Side-chain requirements of a minibinder for a LytTR family regulator

The site posed a mixed chemical problem: an exposed tryptophan and neighboring strands offered nonpolar surface and backbone hydrogen bonds, while the adjoining loops and helix were rich in basic residues. The target was a LytTR family transcriptional regulator from Terrabacteria group bacterium ANGP1, possibly a single domain of it. All structures and outcomes were computed, not measured, with changes in binding inferred from how a prediction model scored each interface.

Target sequence: MVTPEAVSPMPQAASKRLSDLLVLWSSGPPAEGVAEPGAGAEPALDRLPVRLDGEIRLLPIRDVIYCYADGDRTMLVTRTGELRSHLSLSRLAERLEPFRFFRCHRAYLVNLGNVCSVIPWTRNAFSLTLEGGKEVPLSKHRVGELRKLLNW

Starting binder: GRRDERALARYLARQGFDYEDVFDPNRPEPSPAEQDDQNAALLRFFRQNPAAKRSFRRALRRQ

The two are predicted to dock like this:
Amino acid sequence: MVTPEAVSPMPQAASKRLSDLLVLWSSGPPAEGVAEPGAGAEPALDRLPVRLDGEIRLLPIRDVIYCYADGDRTMLVTRTGELRSHLSLSRLAERLEPFRFFRCHRAYLVNLGNVCSVIPWTRNAFSLTLEGGKEVPLSKHRVGELRKLLNW
Amino acid sequence: GRRDERALARYLARQGFDYEDVFDPNRPEPSPAEQDDQNAALLRFFRQNPAAKRSFRRALRRQ
């Protein structure tokens, strides 16, 4: 049970890695007392419909690294490129919540499974580094929620 | 260092932001919306200026 990071100086409960939290989030039915995106319904499909070249492609949600809003457009950033979403960022946040996505900034939604670190650039400017060298902003007022999710 | 801070200040000014809002610990906090815009602009600057990003990261580690 006790892991080596139990002696780590990190403020989280020192017992959980990010990947462990994400497995907990992705496993089985949600715990009671959460927002109920899937309560009383079938498990959410792990694919996201996107319109592309006159067809509807079913994008594996695990391939989405993060999403962002750019004016009237909402974009999905994947390993192979960027795709436009027909859903707003707010709708994506609701749809992708069961898949460990976190609204880290009013214009950004990140796949927590890809988060590697948090950088406090200034007292008001934070970022999340992601696997593959990508980086997204983290709003100061959302840090508290993220700390709870990551146990740090 | 100082060259990188001036470059960032010019970039932020072109985006409509005051450099003091980003780094000044004694200034009243900007609104959450302004903070979010400044934060995104900072990361865009670092994407365009990797050497500056490394310089700021080194400064953070030294405290």

Mutated positions belong to the 63-residue binder, and residues numbered above 100 belong to the target. Each trial was made on, and compared with, the best design so far, called the working design.

Trial 1. The mutations were D to E at position 24, a loop residue that grazed R123, and F to H at position 46, which packed on W121 from helix 3. The variant scored below the starting design and had no reliable pose. A smaller, more polar ring may have covered the tryptophan poorly, although neither mutation was isolated.

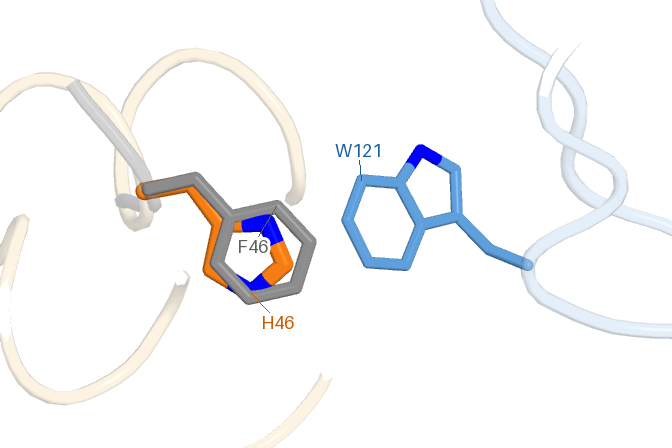
F to H at position 46 beside W121, with the old side chain gray, the new one orange and the target blue. In every panel, a dashed line is a polar contact in that particular model; some don't hold up in repeat predictions, and the text doesn't count them.

Trial 2. D to H at position 24, near R123, accompanied L to Y at position 42, where the helix 3 leucine lay against W121. The calculation disfavored the pair and could not place the binder with confidence. Tyrosine may have been too bulky or polar for the leucine's place.

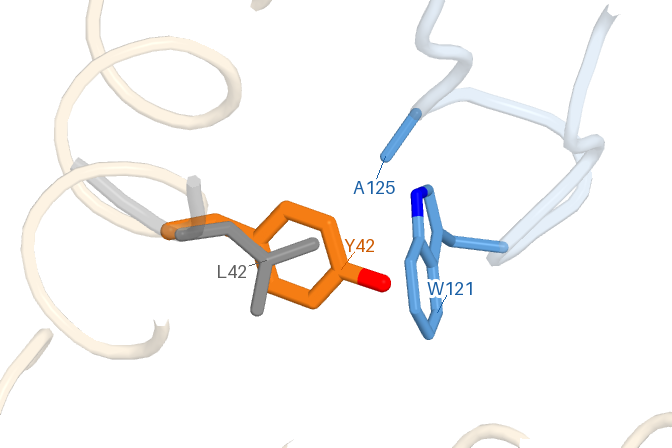
L to Y at position 42, with target W121 and A125.

Trial 3. L to H at position 42 changed the same W121 contact alone. It was predicted to be severely damaging, and no dependable pose remained. The result suggested that a polar ring could not substitute for aliphatic packing here.

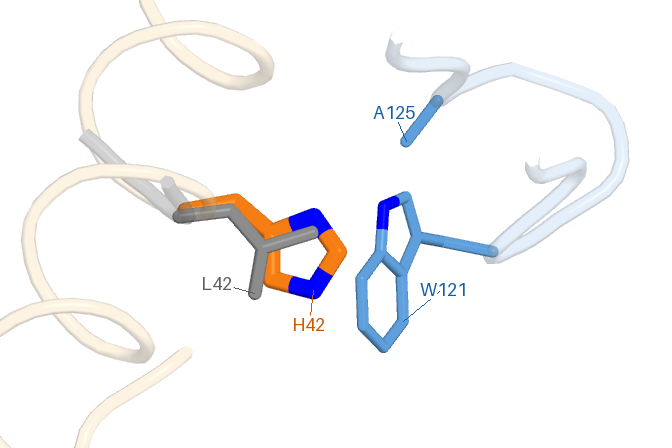
L to H at position 42, with target W121 and A125.

Trial 4. K to R at position 53 altered a helix 4 residue that packed on W121 and formed a salt bridge with E135. The variant was superior by the score and became the working design. Arginine kept both contacts, so no new partner explained the gain. Its flat guanidinium group may have suited both the indole ring and the carboxylate better.

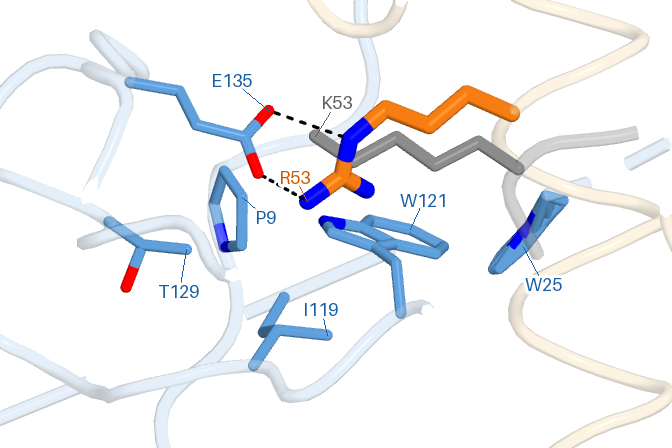
K to R at position 53, with target residues including W121 and E135.

Trial 5. D to N at position 24, at the edge of R123, was combined with L to A at position 42, on W121. This variant scored below the working design. Neither new residue held a steady contact, and the pose shifted. Binder N39 traded its hydrogen bond to the F126 backbone for one to N124, and links to K140 and R106 were lost. Alanine was probably too short to brace the helix against W121, though position 24 may have contributed.

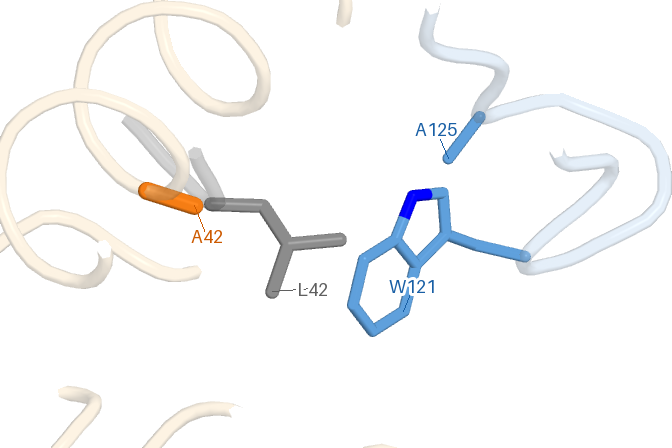
L to A at position 42, with target W121 and A125.

Trial 6. E to A at position 5 replaced a helix 1 residue that, in the working design, packed and paired with R123. E to L at position 29 replaced a loop residue that bonded to N124 and K140. The calculation favored the variant, and both mutations were carried forward. In a shifted pose, binder A5 had no steady contact, L29 packed on R123 and N124, and the backbone of binder P25 gained a hydrogen bond to R123. The rearrangement apparently outweighed two lost salt bridges, but neither mutation could be credited alone.

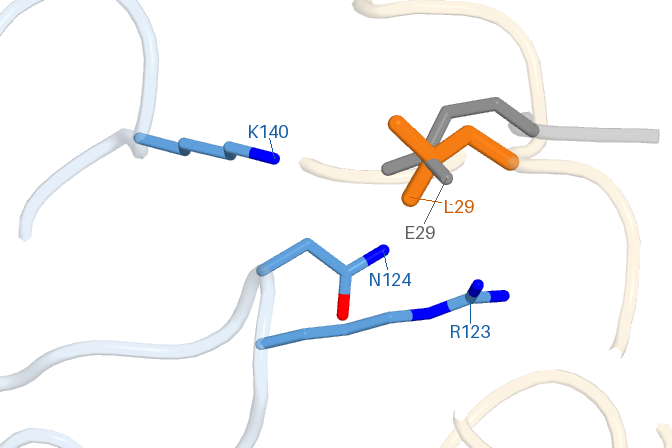
E to L at position 29, with target R123, N124 and K140.

Trial 7. Helix 3 received E to R at position 34, which had no steady contact, and D to E at position 36, which engaged H105, R106 and S139. The pair was predicted to be advantageous and was retained. Binder E36 kept those partners and added packing on H141, a hydrogen bond to the R106 backbone and a salt bridge with R142. The extra methylene plausibly carried the carboxylate further into this basic patch. Binder R34 still made no steady contact, though an indirect effect remained possible.

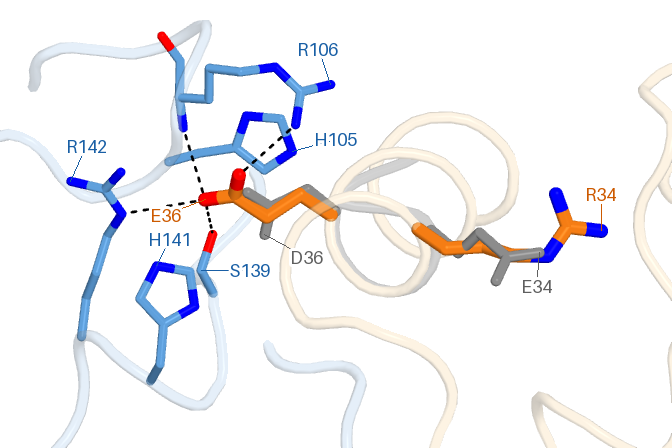
D to E at position 36 and E to R at position 34, with target H105, R106, S139, H141 and R142.

Trial 8. E to F at position 36, in the basic patch, was paired with L to Q at position 43, which packed on S127, E135, V136 and P137. The variant was far inferior by the score, with no trustworthy pose. Removing a charge from between arginines and putting an amide in place of a packed leucine could each have been responsible.

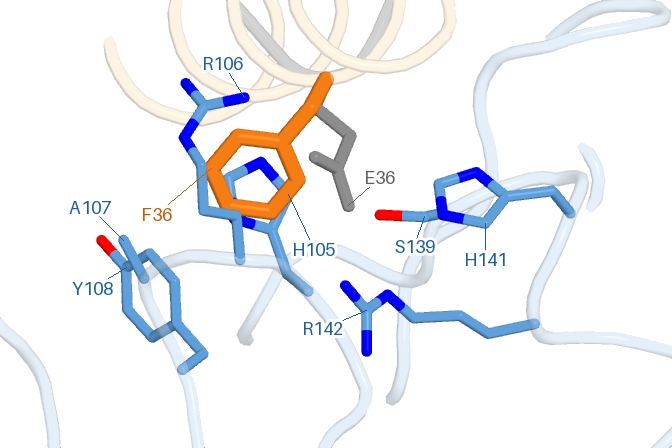
E to F at position 36, with target residues including R106 and R142.

Trial 9. L to F at position 43, on the strands around P137, came with R to L at position 57, which lay on I119 and W121 from helix 4. The score fell far below that of the working design. Binder F43 reached W121 and F126 but left V136, while L57 touched only W121. Binder L42 lost its W121 packing and N39 its bond to F126, suggesting that the larger ring displaced its neighbors, although the shorter residue at 57 may also have mattered.

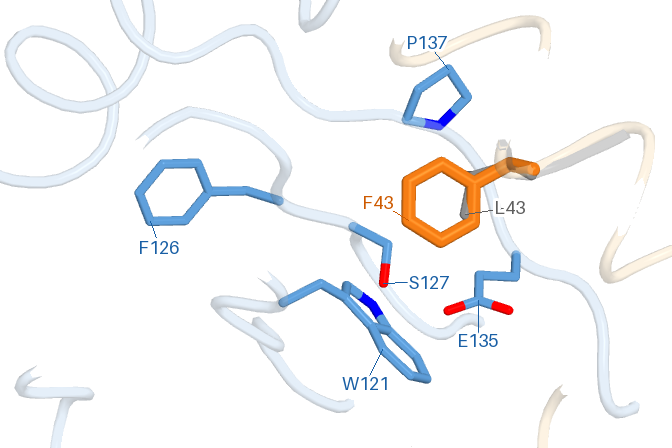
L to F at position 43, with target W121, F126, S127, E135 and P137.

Trial 10. The single mutation was F to A at position 56, where the helix 4 ring packed on W121. The calculation strongly disfavored it. Alanine scarcely reached the tryptophan, and contacts with T122, R123 and R142 disappeared elsewhere. The ring therefore seemed to help seat the whole binder.

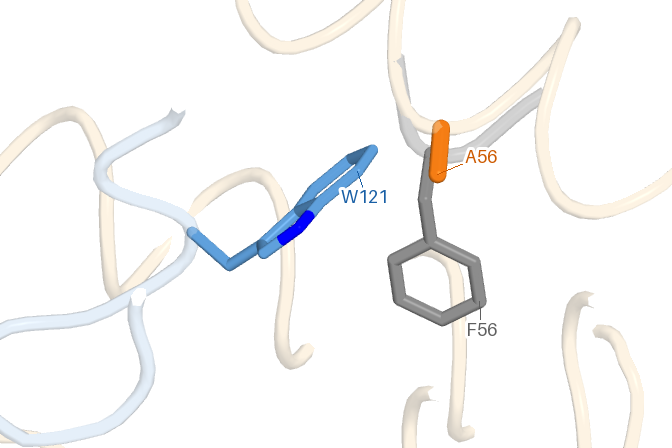
F to A at position 56, with target W121.

Trial 11. P to F at position 30, a loop residue brushing N124, accompanied R to E at position 53, the partner of W121 and E135. The combination was predicted to be highly damaging and gave no credible pose. Repulsion between the new carboxylate and E135 was a likely cause, though losing the proline could also have loosened the loop.

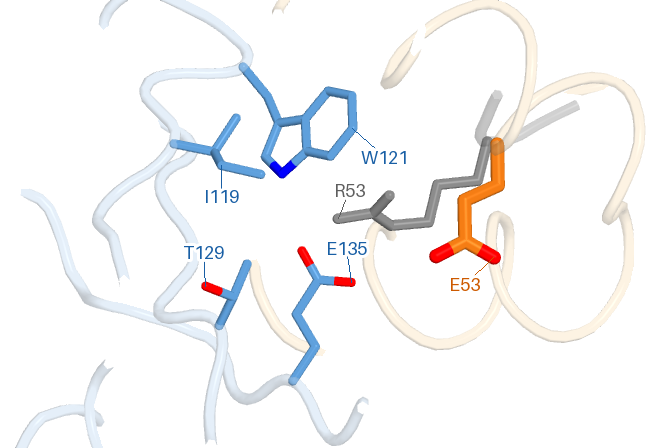
R to E at position 53, with target I119, W121, T129 and E135.

Trial 12. A to N at position 33 changed a helix 3 residue whose backbone hydrogen-bonded to R106. It scored far below the working design. Asparagine added a side-chain bond to R106, but binder E36 lost its salt bridge to that arginine and its packing on H141, and contacts around R123 rearranged. The amide may have competed with a more valuable interaction.

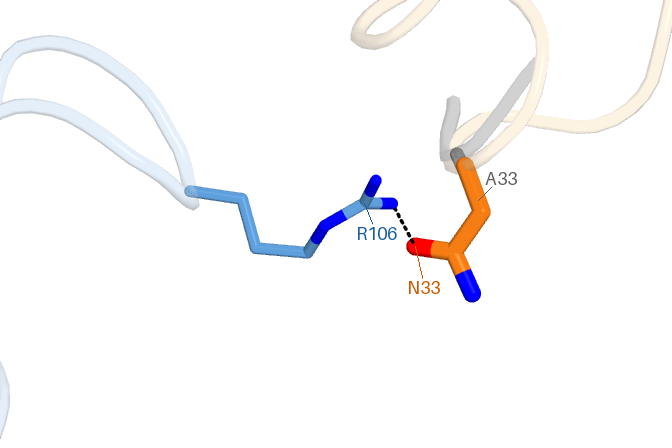
A to N at position 33, with target R106.

Trial 13. The mutations were R to W at position 27, whose loop backbone bonded to R123, and D to T at position 37, which paired with R106 from helix 3. The variant was greatly inferior by the score, and its placement was uncertain. Threonine could not form the salt bridge, and tryptophan may have disturbed the loop, but these effects were not separated.

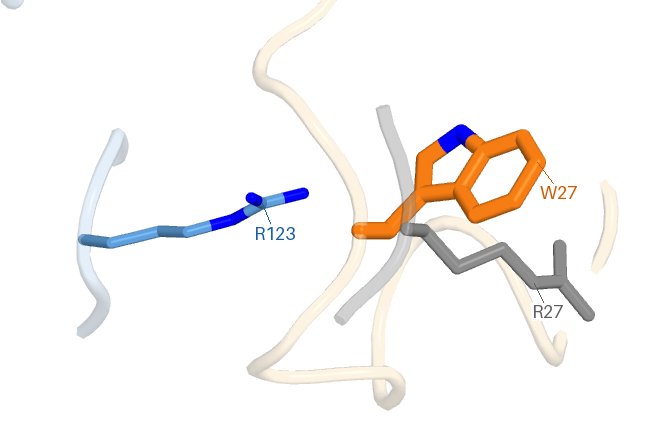
R to W at position 27, with target R123.

Trial 14. E to Q at position 36, between R106 and R142, was combined with F to H at position 46, on W121. The calculation heavily disfavored them and yielded no reliable pose. Glutamine kept the length but not the charge, a plausible liability. However, histidine at 46 had also accompanied a decline in trial 1.

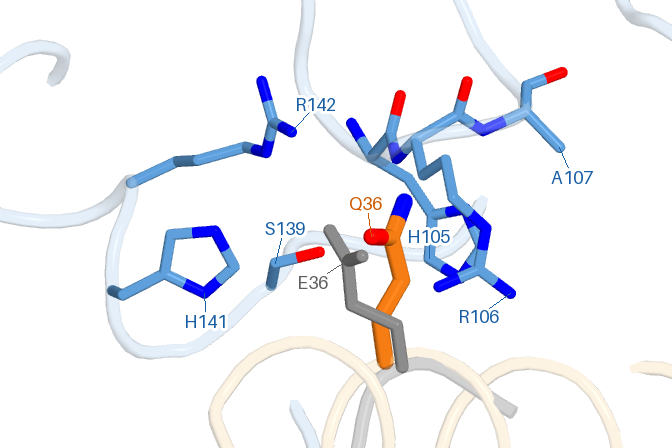
E to Q at position 36, with target residues including H105, R106 and R142.

Trial 15. D to N at position 21, a helix 2 residue in marginal contact with R123 and N124, came with F to V at position 46, on W121. The pair scored far lower and could not be confidently positioned. As with histidine, poorer coverage of W121 was a reasonable explanation, though position 46 was again not changed alone.

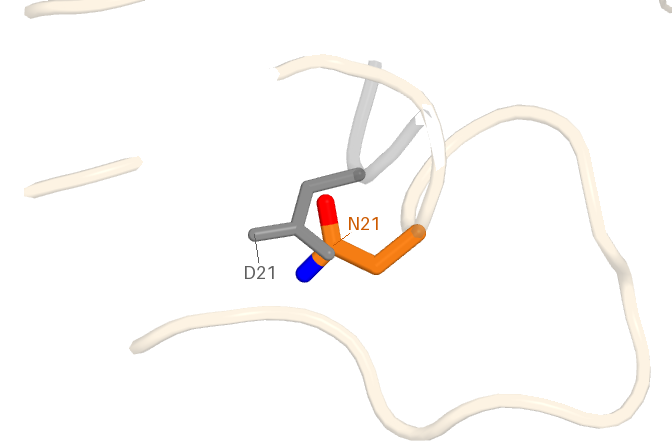
D to N at position 21, with no target residue close enough to be drawn.

Trial 16. L to Y at position 60 replaced another helix 4 contact with W121. The result was inferior by the score. Tyrosine packed on P120 instead, and binder L43 lost V136, despite new hydrogen bonds from binder Q35 to N124 and R57 to P120. The larger side chain may have disturbed the surrounding packing.

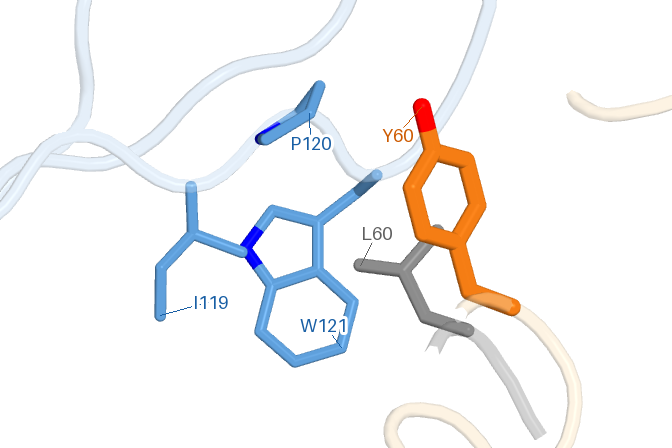
L to Y at position 60, with target I119, P120 and W121.

Trial 17. L to F at position 12, a helix 1 site without steady target contact, was paired with L to E at position 29, which packed on R123 and N124. The variant scored above the working design and replaced it. The restored glutamate regained its K140 salt bridge, binder L60 packed on P120, and binder D24 lost a backbone bond to R123. Binder F12 made no steady contact but may have acted through the fold. Because position 29 had changed in both directions in favored pairs, its own preference remained unresolved.

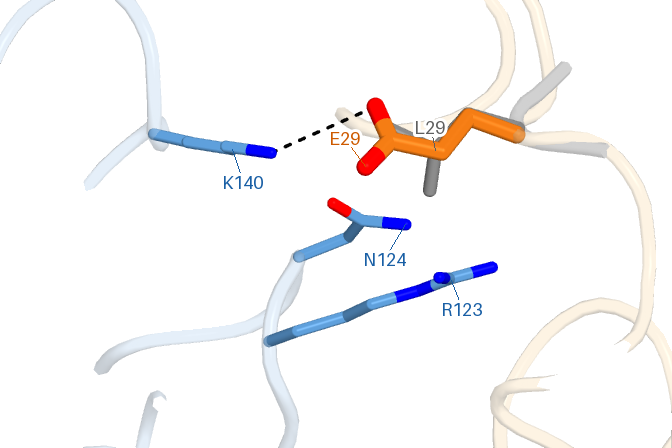
L to E at position 29, with target R123, N124 and K140.

This last variant was the best overall, scoring far above the start with a confidently predicted interface. It carried E to A at position 5, L to F at 12, E to R at 34, D to E at 36 and K to R at 53.

Final binder: GRRDARALARYFARQGFDYEDVFDPNRPEPSPARQEDQNAALLRFFRQNPAARRSFRRALRRQ

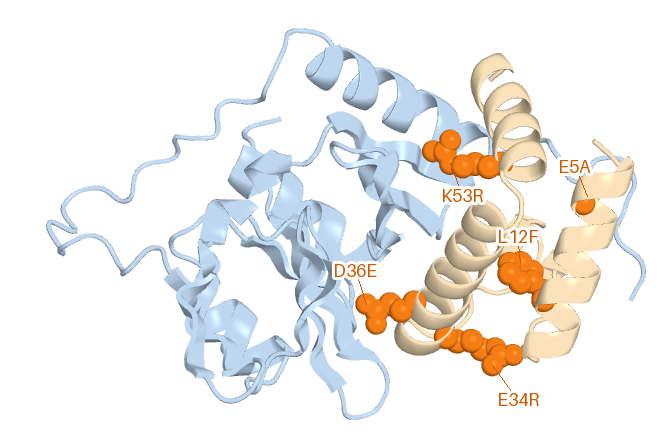
The final complex, with the target pale blue, the binder pale orange and side chains differing from the start as orange spheres.

The predictions favored close packing around W121, with leucine at binder position 42, phenylalanine at 46 and 56, and arginine at 53, which also paired with E135. Leucines at 43 and 60 and arginine at 57 extended that surface, while N39, never varied, bonded to the target backbone. At the basic patch, they favored glutamate at 36, aspartate at 37 and a small residue at 33. Single mutations argued against a polar ring at 42, truncation at 56, an amide at 33 and tyrosine at 60. Paired mutations argued, less directly, against neutralizing 36 or 37, reversing the charge at 53, or replacing the residues at 43 and 46. Added contacts were not favored when they came at the expense of these.